Designing an antibody Fv against a Bacillus cereus group-specific protein

The target was a group-specific protein from Bacillus cereus, or possibly one domain of it, with this sequence: MNKYIKVAVAYKFKPEGEVYKQAHYREVTPEEHFNTVKIDTFHMFSNLFDKLVYLEGVNVTEVSELEYRGGRAEEEAELRFLQQITLDGCVS

Its site combined strand residues such as Val9, Tyr11 and Gln22, helical residues such as Met44, Phe45, Leu82 and Gln83, and loop residues such as Phe13, Phe49 and Leu52.

The starting binder was an antibody Fv: VH: EVQLVESGGGLVQPGGSLRLSCAASGFNFKGALIHWVRQAPGKGLEWVASIRPDEGAIYYADSVKGRFTISADTSKNTAYLQMNSLRAEDTAVYYCARQLLRLFYPGIDYWGQGTLVTVSS VL: DIQMTQSPSSLSASVGDRVTITCRASQSIFSSLAWYQQKPGKAPKLLIYSASDLYSGVPSRFSGSRSGTDFTLTISSLQPEDFATYYCQQTLKAPLTFGQGTKVEIK

Backbone model:
Amino acid sequence: MNKYIKVAVAYKFKPEGEVYKQAHYREVTPEEHFNTVKIDTFHMFSNLFDKLVYLEGVNVTEVSELEYRGGRAEEEAELRFLQQITLDGCVS
Amino acid sequence: EVQLVESGGGLVQPGGSLRLSCAASGFNFKGALIHWVRQAPGKGLEWVASIRPDEGAIYYADSVKGRFTISADTSKNTAYLQMNSLRAEDTAVYYCARQLLRLFYPGIDYWGQGTLVTVSS
Amino acid sequence: DIQMTQSPSSLSASVGDRVTITCRASQSIFSSLAWYQQKPGKAPKLLIYSASDLYSGVPSRFSGSRSGTDFTLTISSLQPEDFATYYCQQTLKAPLTFGQGTKVEIK
Repeated sequence: MNKYIKVAVAYKFKPEGEVYKQAHYREVTPEEHFNTVKIDTFHMFSNLFDKLVYLEGVNVTEVSELEYRGGRAEEEAELRFLQQITLDGCVS
Repeated sequence: EVQLVESGGGLVQPGGSLRLSCAASGFNFKGALIHWVRQAPGKGLEWVASIRPDEGAIYYADSVKGRFTISADTSKNTAYLQMNSLRAEDTAVYYCARQLLRLFYPGIDYWGQGTLVTVSS
Repeated sequence: DIQMTQSPSSLSASVGDRVTITCRASQSIFSSLAWYQQKPGKAPKLLIYSASDLYSGVPSRFSGSRSGTDFTLTISSLQPEDFATYYCQQTLKAPLTFGQGTKVEIK
């Protein structure tokens, strides 16, 4: 009954800045329609911290369970990588 | 490993000042929001202030506006909370905490150990 | 400002019980809600972000859900290490606001 989706966003931290892309994979219930997820995602990130980001687009697509599981594994690995250290010190 | 170490807490009289420090290591300091969150003894969590170290975006709770100043020194990977005109109701454990600048990870995922500030006659 | 109303303020439960804690936002926050666990003398730990996403290393007995402005944290089978205080937090915009907390105690 549930489906698997990929929520893809494109955004910038500054109006004239570099475009970043991110995807989030999730399971949706029968009560959660793709358009509702897309609209909800768009409004959530458009309101985040009074313009933390400038949202360029949101896309929601259905994916297979295999892609979903791979995507969730990648998201968890990315979180662990972002927990790994690059010291932003004055190197010179 | 991610570490946030608060320091600078102590006992101070009403009207006094303290400066808290949050030494960060183990992550991209410029790639995060840094928060100060406090907890009065036996009470719940209260957000105090936030800073984006790279861009200088700064946010304050109404209860501290005009009295507290949050800042960051990216060369030292350290955030600060300058607390002036302290009041008894500012008595709390002050936590430094980080939030990654990633859209799908908006929680505060690392917290320091906290530093106690006591404002008492 | 967005108010977060958390209930109950405390509950008593036995190991193995299903525990449900609720949090209501005073206005739409979409899915911008986090759940935290805090044990005495310790800093909070993130459990759930984006209303329903499990943080890395959090046991699968924890789950979060959303219905409009109502949010629920569920522990499917309470374990001895789960006795703690739980907080919700809206993560949408400043001022960031927490629920009042729910203390989960052993019966």

Binder residues carry the prefix H: or L: for the heavy or light chain, target residues carry none, and numbering is sequential along each chain. All structures and outcomes came from computation, and none was measured in an experiment. Each variant was built on the best design so far, called the baseline, and compared with it.

H:L103K, in CDR-H3, scored below the baseline. The leucine had rested against Tyr11, Phe45 and Val53, with a hydrogen bond from its backbone to Gln22. Lysine kept none of this and only grazed Glu75. A charged side chain is costly to bury, which probably made it a poor match for that largely nonpolar patch.

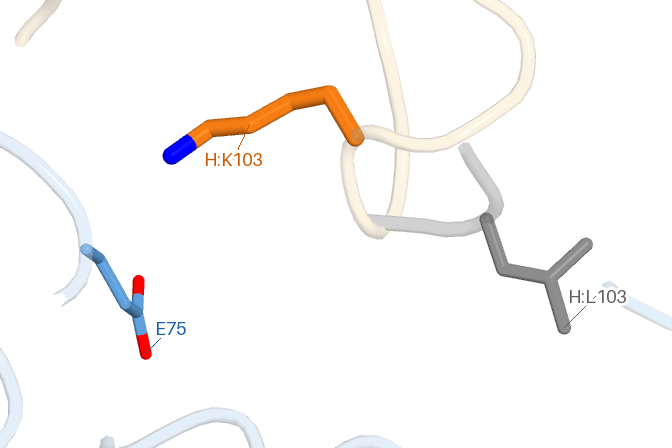
H:L103K near Glu75, with the old binder laid onto the new pose, the old side chain in gray, the new one in orange and the target residue in blue. Throughout, dashed lines are the polar contacts of just the one model drawn; the description keeps to bonds found in a majority of the models.

H:F104W, at the next position, left predicted binding about the same. Tryptophan kept the phenylalanine's contacts with Val7, Val9, Gln22, His24 and Phe45 and also reached Thr41. The larger ring appeared to fit, but neither this nor new contacts elsewhere with Leu79 and Gln83 brought a clear gain, so the baseline stayed.

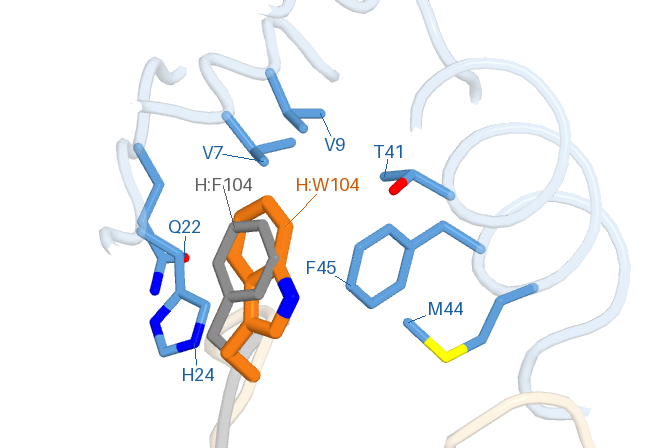
H:F104W among Val7, Val9, Gln22, His24, Thr41 and Phe45.

With L:S32M/Y55Q, predicted binding was stronger, and this variant became the baseline. In CDR-L1, methionine lay against Met44 as serine had, offering more nonpolar surface. In CDR-L2, glutamine preserved the tyrosine's hydrogen bond to Gln83 but gave up Leu79. Meanwhile H:Tyr105 picked up Leu79, H:Asp109 gained a hydrogen bond to Gln83, and H:Phe104 lost Val7. Neither change was tested alone, so the credit belonged to the pair.

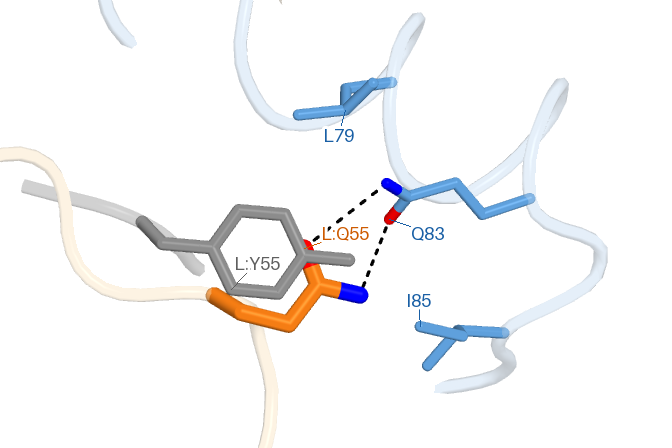
L:Y55Q beside Leu79, Gln83 and Ile85.

H:F104W, tried again on this new background, scored above the baseline and was carried forward. Tryptophan recovered Val7 while holding Val9, Gln22, His24 and Phe45. Nearby, H:Leu103 gained Val9, H:Gln99 gained Phe49 and H:Pro106 gained Leu79, although a few other contacts lapsed. The larger ring may have filled space that phenylalanine no longer reached. The value of this change thus depended on the rest of the binder.

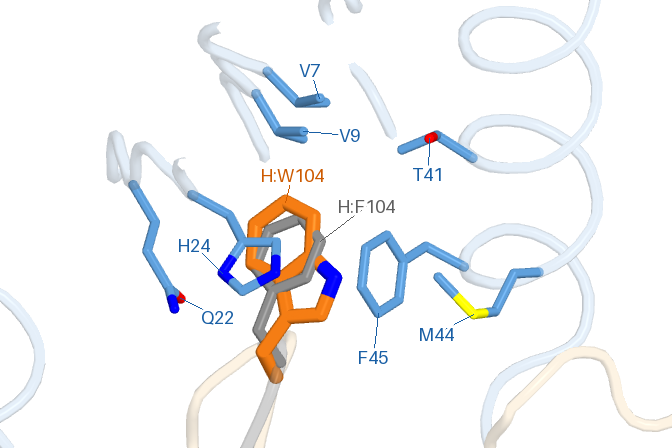
H:F104W with Val7, Val9, Gln22, His24 and Phe45.

H:L103K/L:S56N was predicted to impair binding greatly. Lysine touched Phe45 and formed a salt bridge with Asp50, but lost Val9, Tyr11, Val53 and the backbone hydrogen bond to Gln22. In CDR-L2, asparagine lost the serine's contact with Ile85 and only brushed Glu76. The binder also shifted on the target. The salt bridge apparently could not replace nonpolar packing, though the light-chain change may have added to the cost.

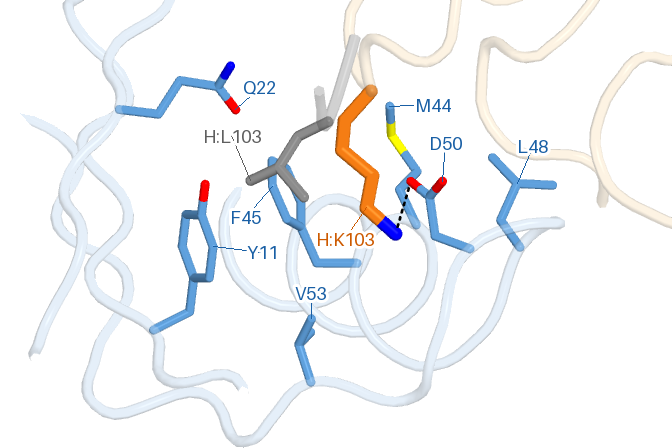
H:L103K with Tyr11, Gln22, Phe45, Asp50 and Val53.

H:R52V/L103S scored far below the baseline. The CDR-H2 arginine had lain against Phe13, whereas valine scarcely reached Leu52. Serine at H:103 retained only a faint contact with Gln22. Both replacements were shorter and probably left target surface uncovered, but their separate costs were unknown.

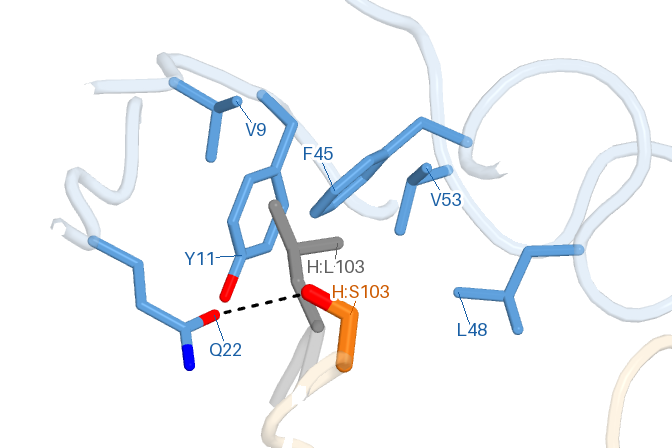
H:L103S with Val9, Tyr11, Gln22, Phe45 and Val53.

For H:L33A/S50R, predicted binding was much weaker. The CDR-H1 leucine had touched both Phe49 and Leu52, while alanine made no lasting contact. In CDR-H2, arginine reached Leu52, where serine had only skimmed Phe49. H:His35 and H:Tyr59 also lost Phe49, suggesting that the pair disturbed the cluster of side chains around that aromatic ring.

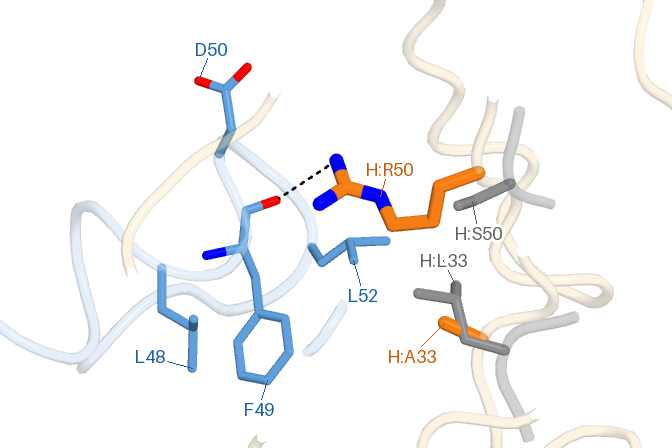
H:L33A/S50R near Leu48, Phe49, Asp50 and Leu52.

H:L33N/R102Y fell far below the baseline. Asparagine lost Phe49 and hardly met Leu52. In CDR-H3, tyrosine lay against Gln22, Glu78, Leu79 and Leu82, but replaced the arginine's salt bridge to Glu78 with a hydrogen bond. Its broader contact did not rescue the variant, which could have suffered from the missing charge, the missing leucine or both.

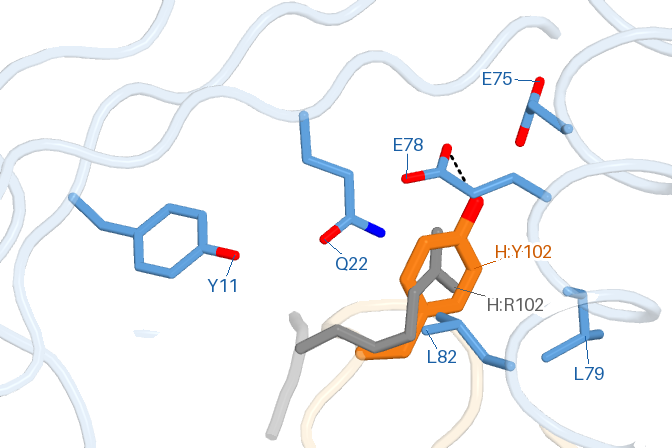
H:R102Y among Gln22, Glu78, Leu79 and Leu82.

L:S31W/S50D weakened predicted binding. Neither serine, in CDR-L1 and CDR-L2 respectively, had been in steady contact with the target. Tryptophan now reached Met44, while aspartate remained unengaged. Elsewhere L:Asp53 gained a salt bridge with Arg72 and H:Gln99 lost Phe49. These contacts did not clearly explain the decline.

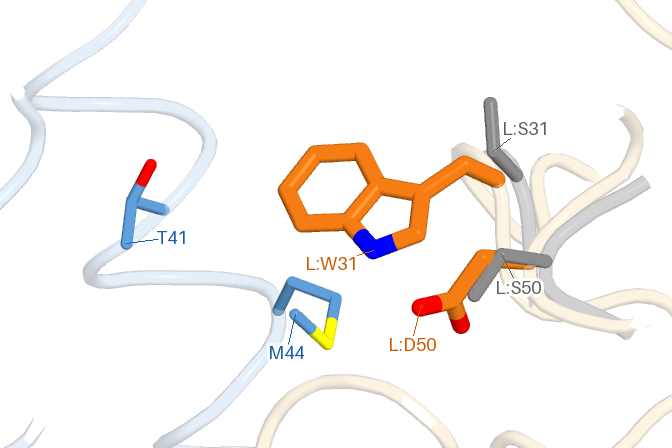
L:S31W/S50D near Thr41 and Met44.

H:L101H, in CDR-H3, was predicted to impair binding severely. Histidine touched Phe13 and Leu52 just as leucine had, while some hydrogen bonds to Gln83 and Gln84 disappeared elsewhere. With the immediate partners unchanged, a plausible reason was that the polar imidazole ring suited these nonpolar side chains less well than leucine did.

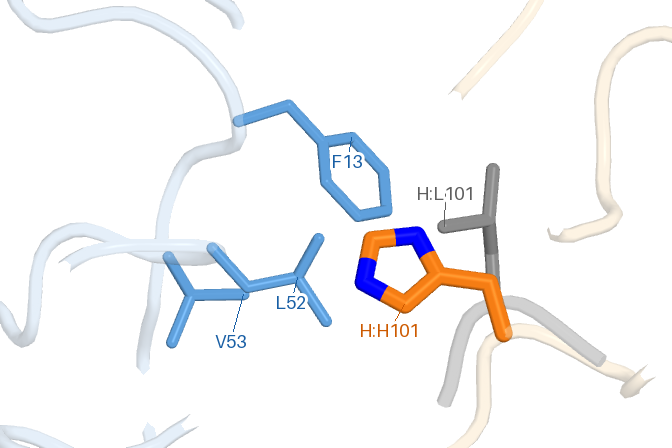
H:L101H beside Phe13, Leu52 and Val53.

H:D109T, at the base of CDR-H3, scored far below the baseline. Threonine still touched Gln83 but lacked the aspartate's hydrogen bond to it, and the backbone of H:Gly26 lost its bond to Gln84. A carboxylate is a good hydrogen-bond acceptor, and it may have helped secure this edge of the interface.

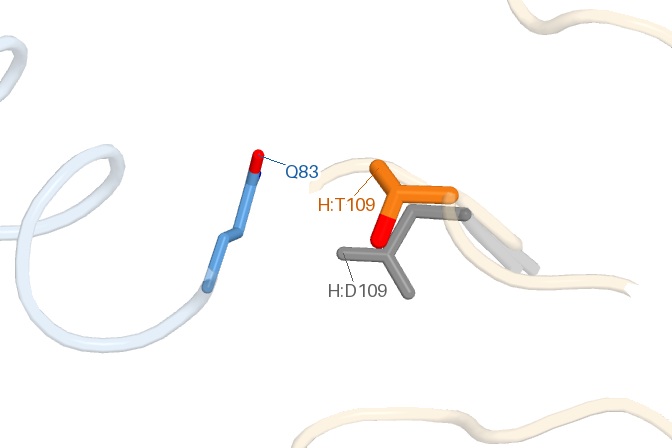
H:D109T next to Gln83.

With H:S50W/L103P, predicted binding was far weaker. Tryptophan found no stable partner, and H:His35 and H:Tyr59 both lost Phe49. Proline touched Tyr11, Gln22 and Phe45 but gave up Val9, Val53 and the backbone hydrogen bond to Gln22. Proline has no amide hydrogen and restricts loop shape, either of which could have cost that bond. Added bulk at H:50 may also have crowded the residues around Phe49, as arginine perhaps had.

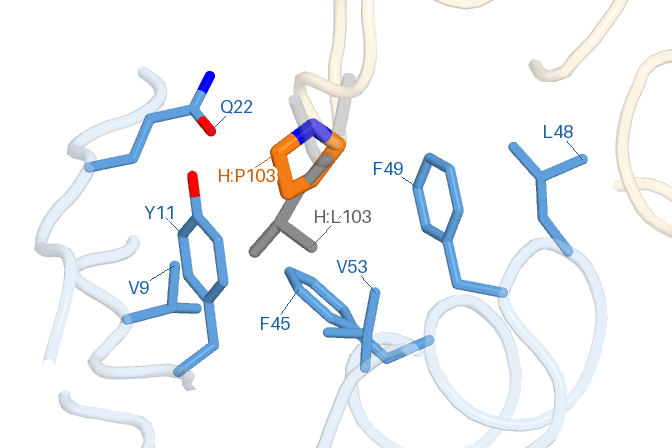
H:L103P with Val9, Tyr11, Gln22, Phe45 and Val53.

H:L100H, in CDR-H3, sharply reduced predicted binding. Leucine had rested on Leu82, whereas histidine met Leu79, which H:Pro106 no longer touched. New hydrogen bonds from H:Arg98 and H:Tyr105 did not make up the difference, suggesting that the nonpolar fit of leucine against this helix mattered more.

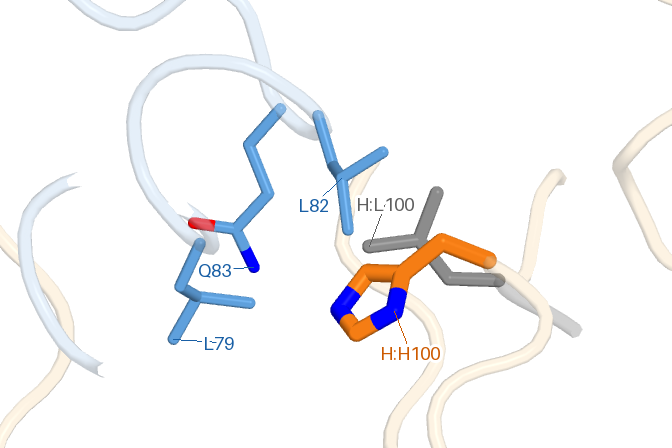
H:L100H near Leu79, Leu82 and Gln83.

H:R52I/Y59S, both in CDR-H2, scored below the baseline. Isoleucine touched Leu52 instead of the arginine's partner, Phe13. Serine still met Phe49, but had much less surface to offer than a tyrosine ring. Either difference could have accounted for the result.

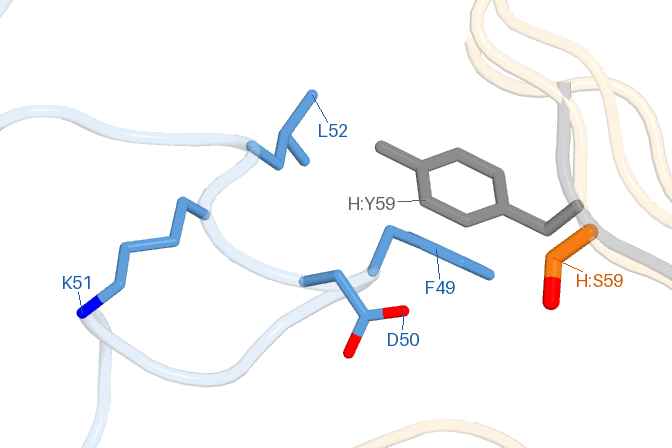
H:Y59S with Phe49, Asp50, Lys51 and Leu52.

L:L96M, in CDR-L3, was predicted to impair binding. Both side chains lay against Phe49, although H:Gln99 lost its own contact with that ring. The contacts explained little more, but branched leucine may have fitted better than the more flexible methionine.

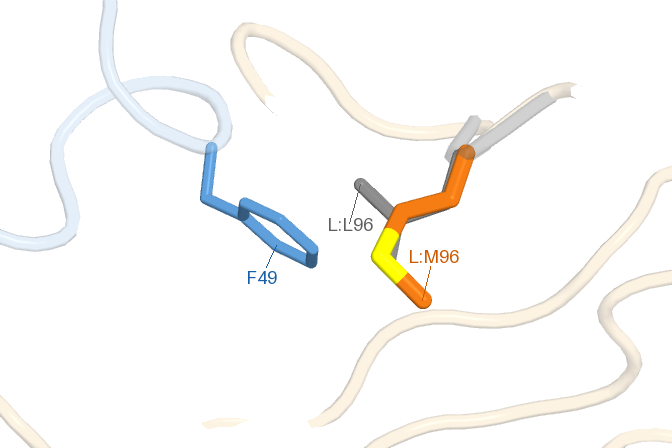
L:L96M beside Phe49.

H:W104S scored far below the baseline. Tryptophan had spanned Val7, Val9, Gln22, His24 and Phe45. The serine variant could not be placed reliably on the target, so its contacts remained uncertain. Removing the large ring probably deprived CDR-H3 of an anchor.

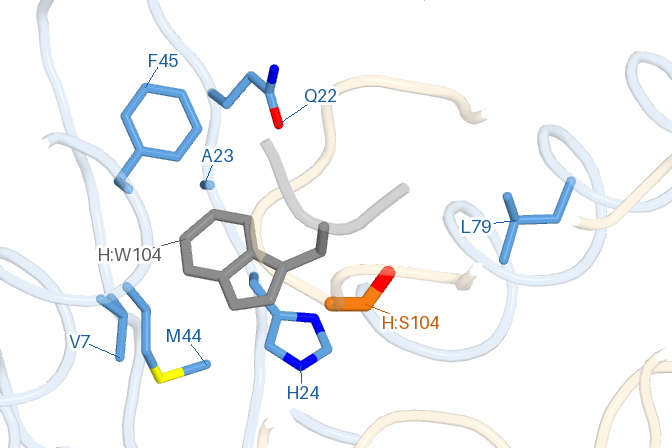
H:W104S with Val7, Gln22, His24 and Phe45.

For H:E55D, in CDR-H2, predicted binding was weaker. Aspartate still touched Lys14 but no longer formed the glutamate's salt bridge with it. The charge was the same, so the side chain, shorter by one methylene group, probably lacked the reach.

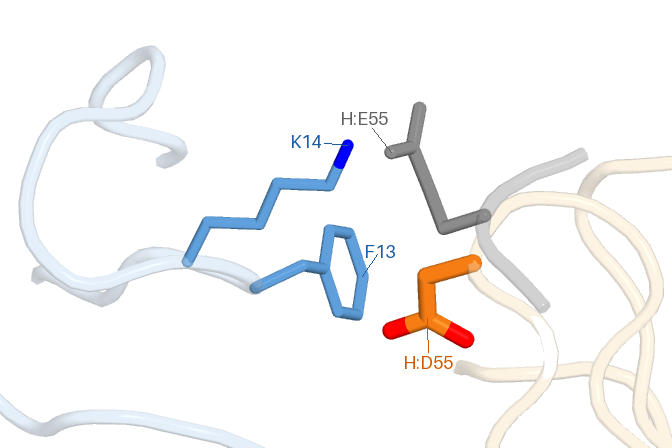
H:E55D near Phe13 and Lys14.

The best design overall combined L:S32M/Y55Q with H:F104W. It scored far above the starting binder, and its interface was predicted with confidence.

Its sequence was: VH: EVQLVESGGGLVQPGGSLRLSCAASGFNFKGALIHWVRQAPGKGLEWVASIRPDEGAIYYADSVKGRFTISADTSKNTAYLQMNSLRAEDTAVYYCARQLLRLWYPGIDYWGQGTLVTVSS VL: DIQMTQSPSSLSASVGDRVTITCRASQSIFSMLAWYQQKPGKAPKLLIYSASDLQSGVPSRFSGSRSGTDFTLTISSLQPEDFATYYCQQTLKAPLTFGQGTKVEIK

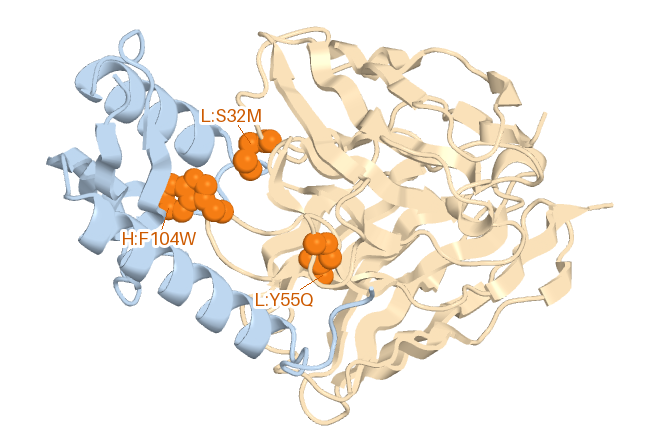
The whole final complex, with the target in pale blue, the binder in pale orange and the side chains changed by H:F104W and L:S32M/Y55Q as orange spheres.

Against this target, the predictions favored a largely hydrophobic CDR-H3. It needed a large aromatic residue at H:104 against the strands and Phe45, with tryptophan preferred once L:Met32 and L:Gln55 were present to meet Met44 and Gln83. Leucine was favored at H:103 against Val9, Tyr11, Phe45 and Val53, at H:101 against Phe13 and Leu52, and at H:100 against Leu82. Phe49 was best surrounded by L:Leu96, H:Leu33 and H:Tyr59, though the evidence for the latter two came from paired changes.

Among polar contacts, the predictions favored H:Glu55 for its reach to Lys14 and H:Asp109 for its hydrogen bond to Gln83, and less certainly H:Arg102 against Glu78 and H:Arg52 against Phe13. They argued against polar or charged replacements for the CDR-H3 leucines, a small residue at H:104 and, tentatively, proline at H:103 or bulk at H:50. Extra contacts elsewhere did not compensate for disturbing the nonpolar center of the interface.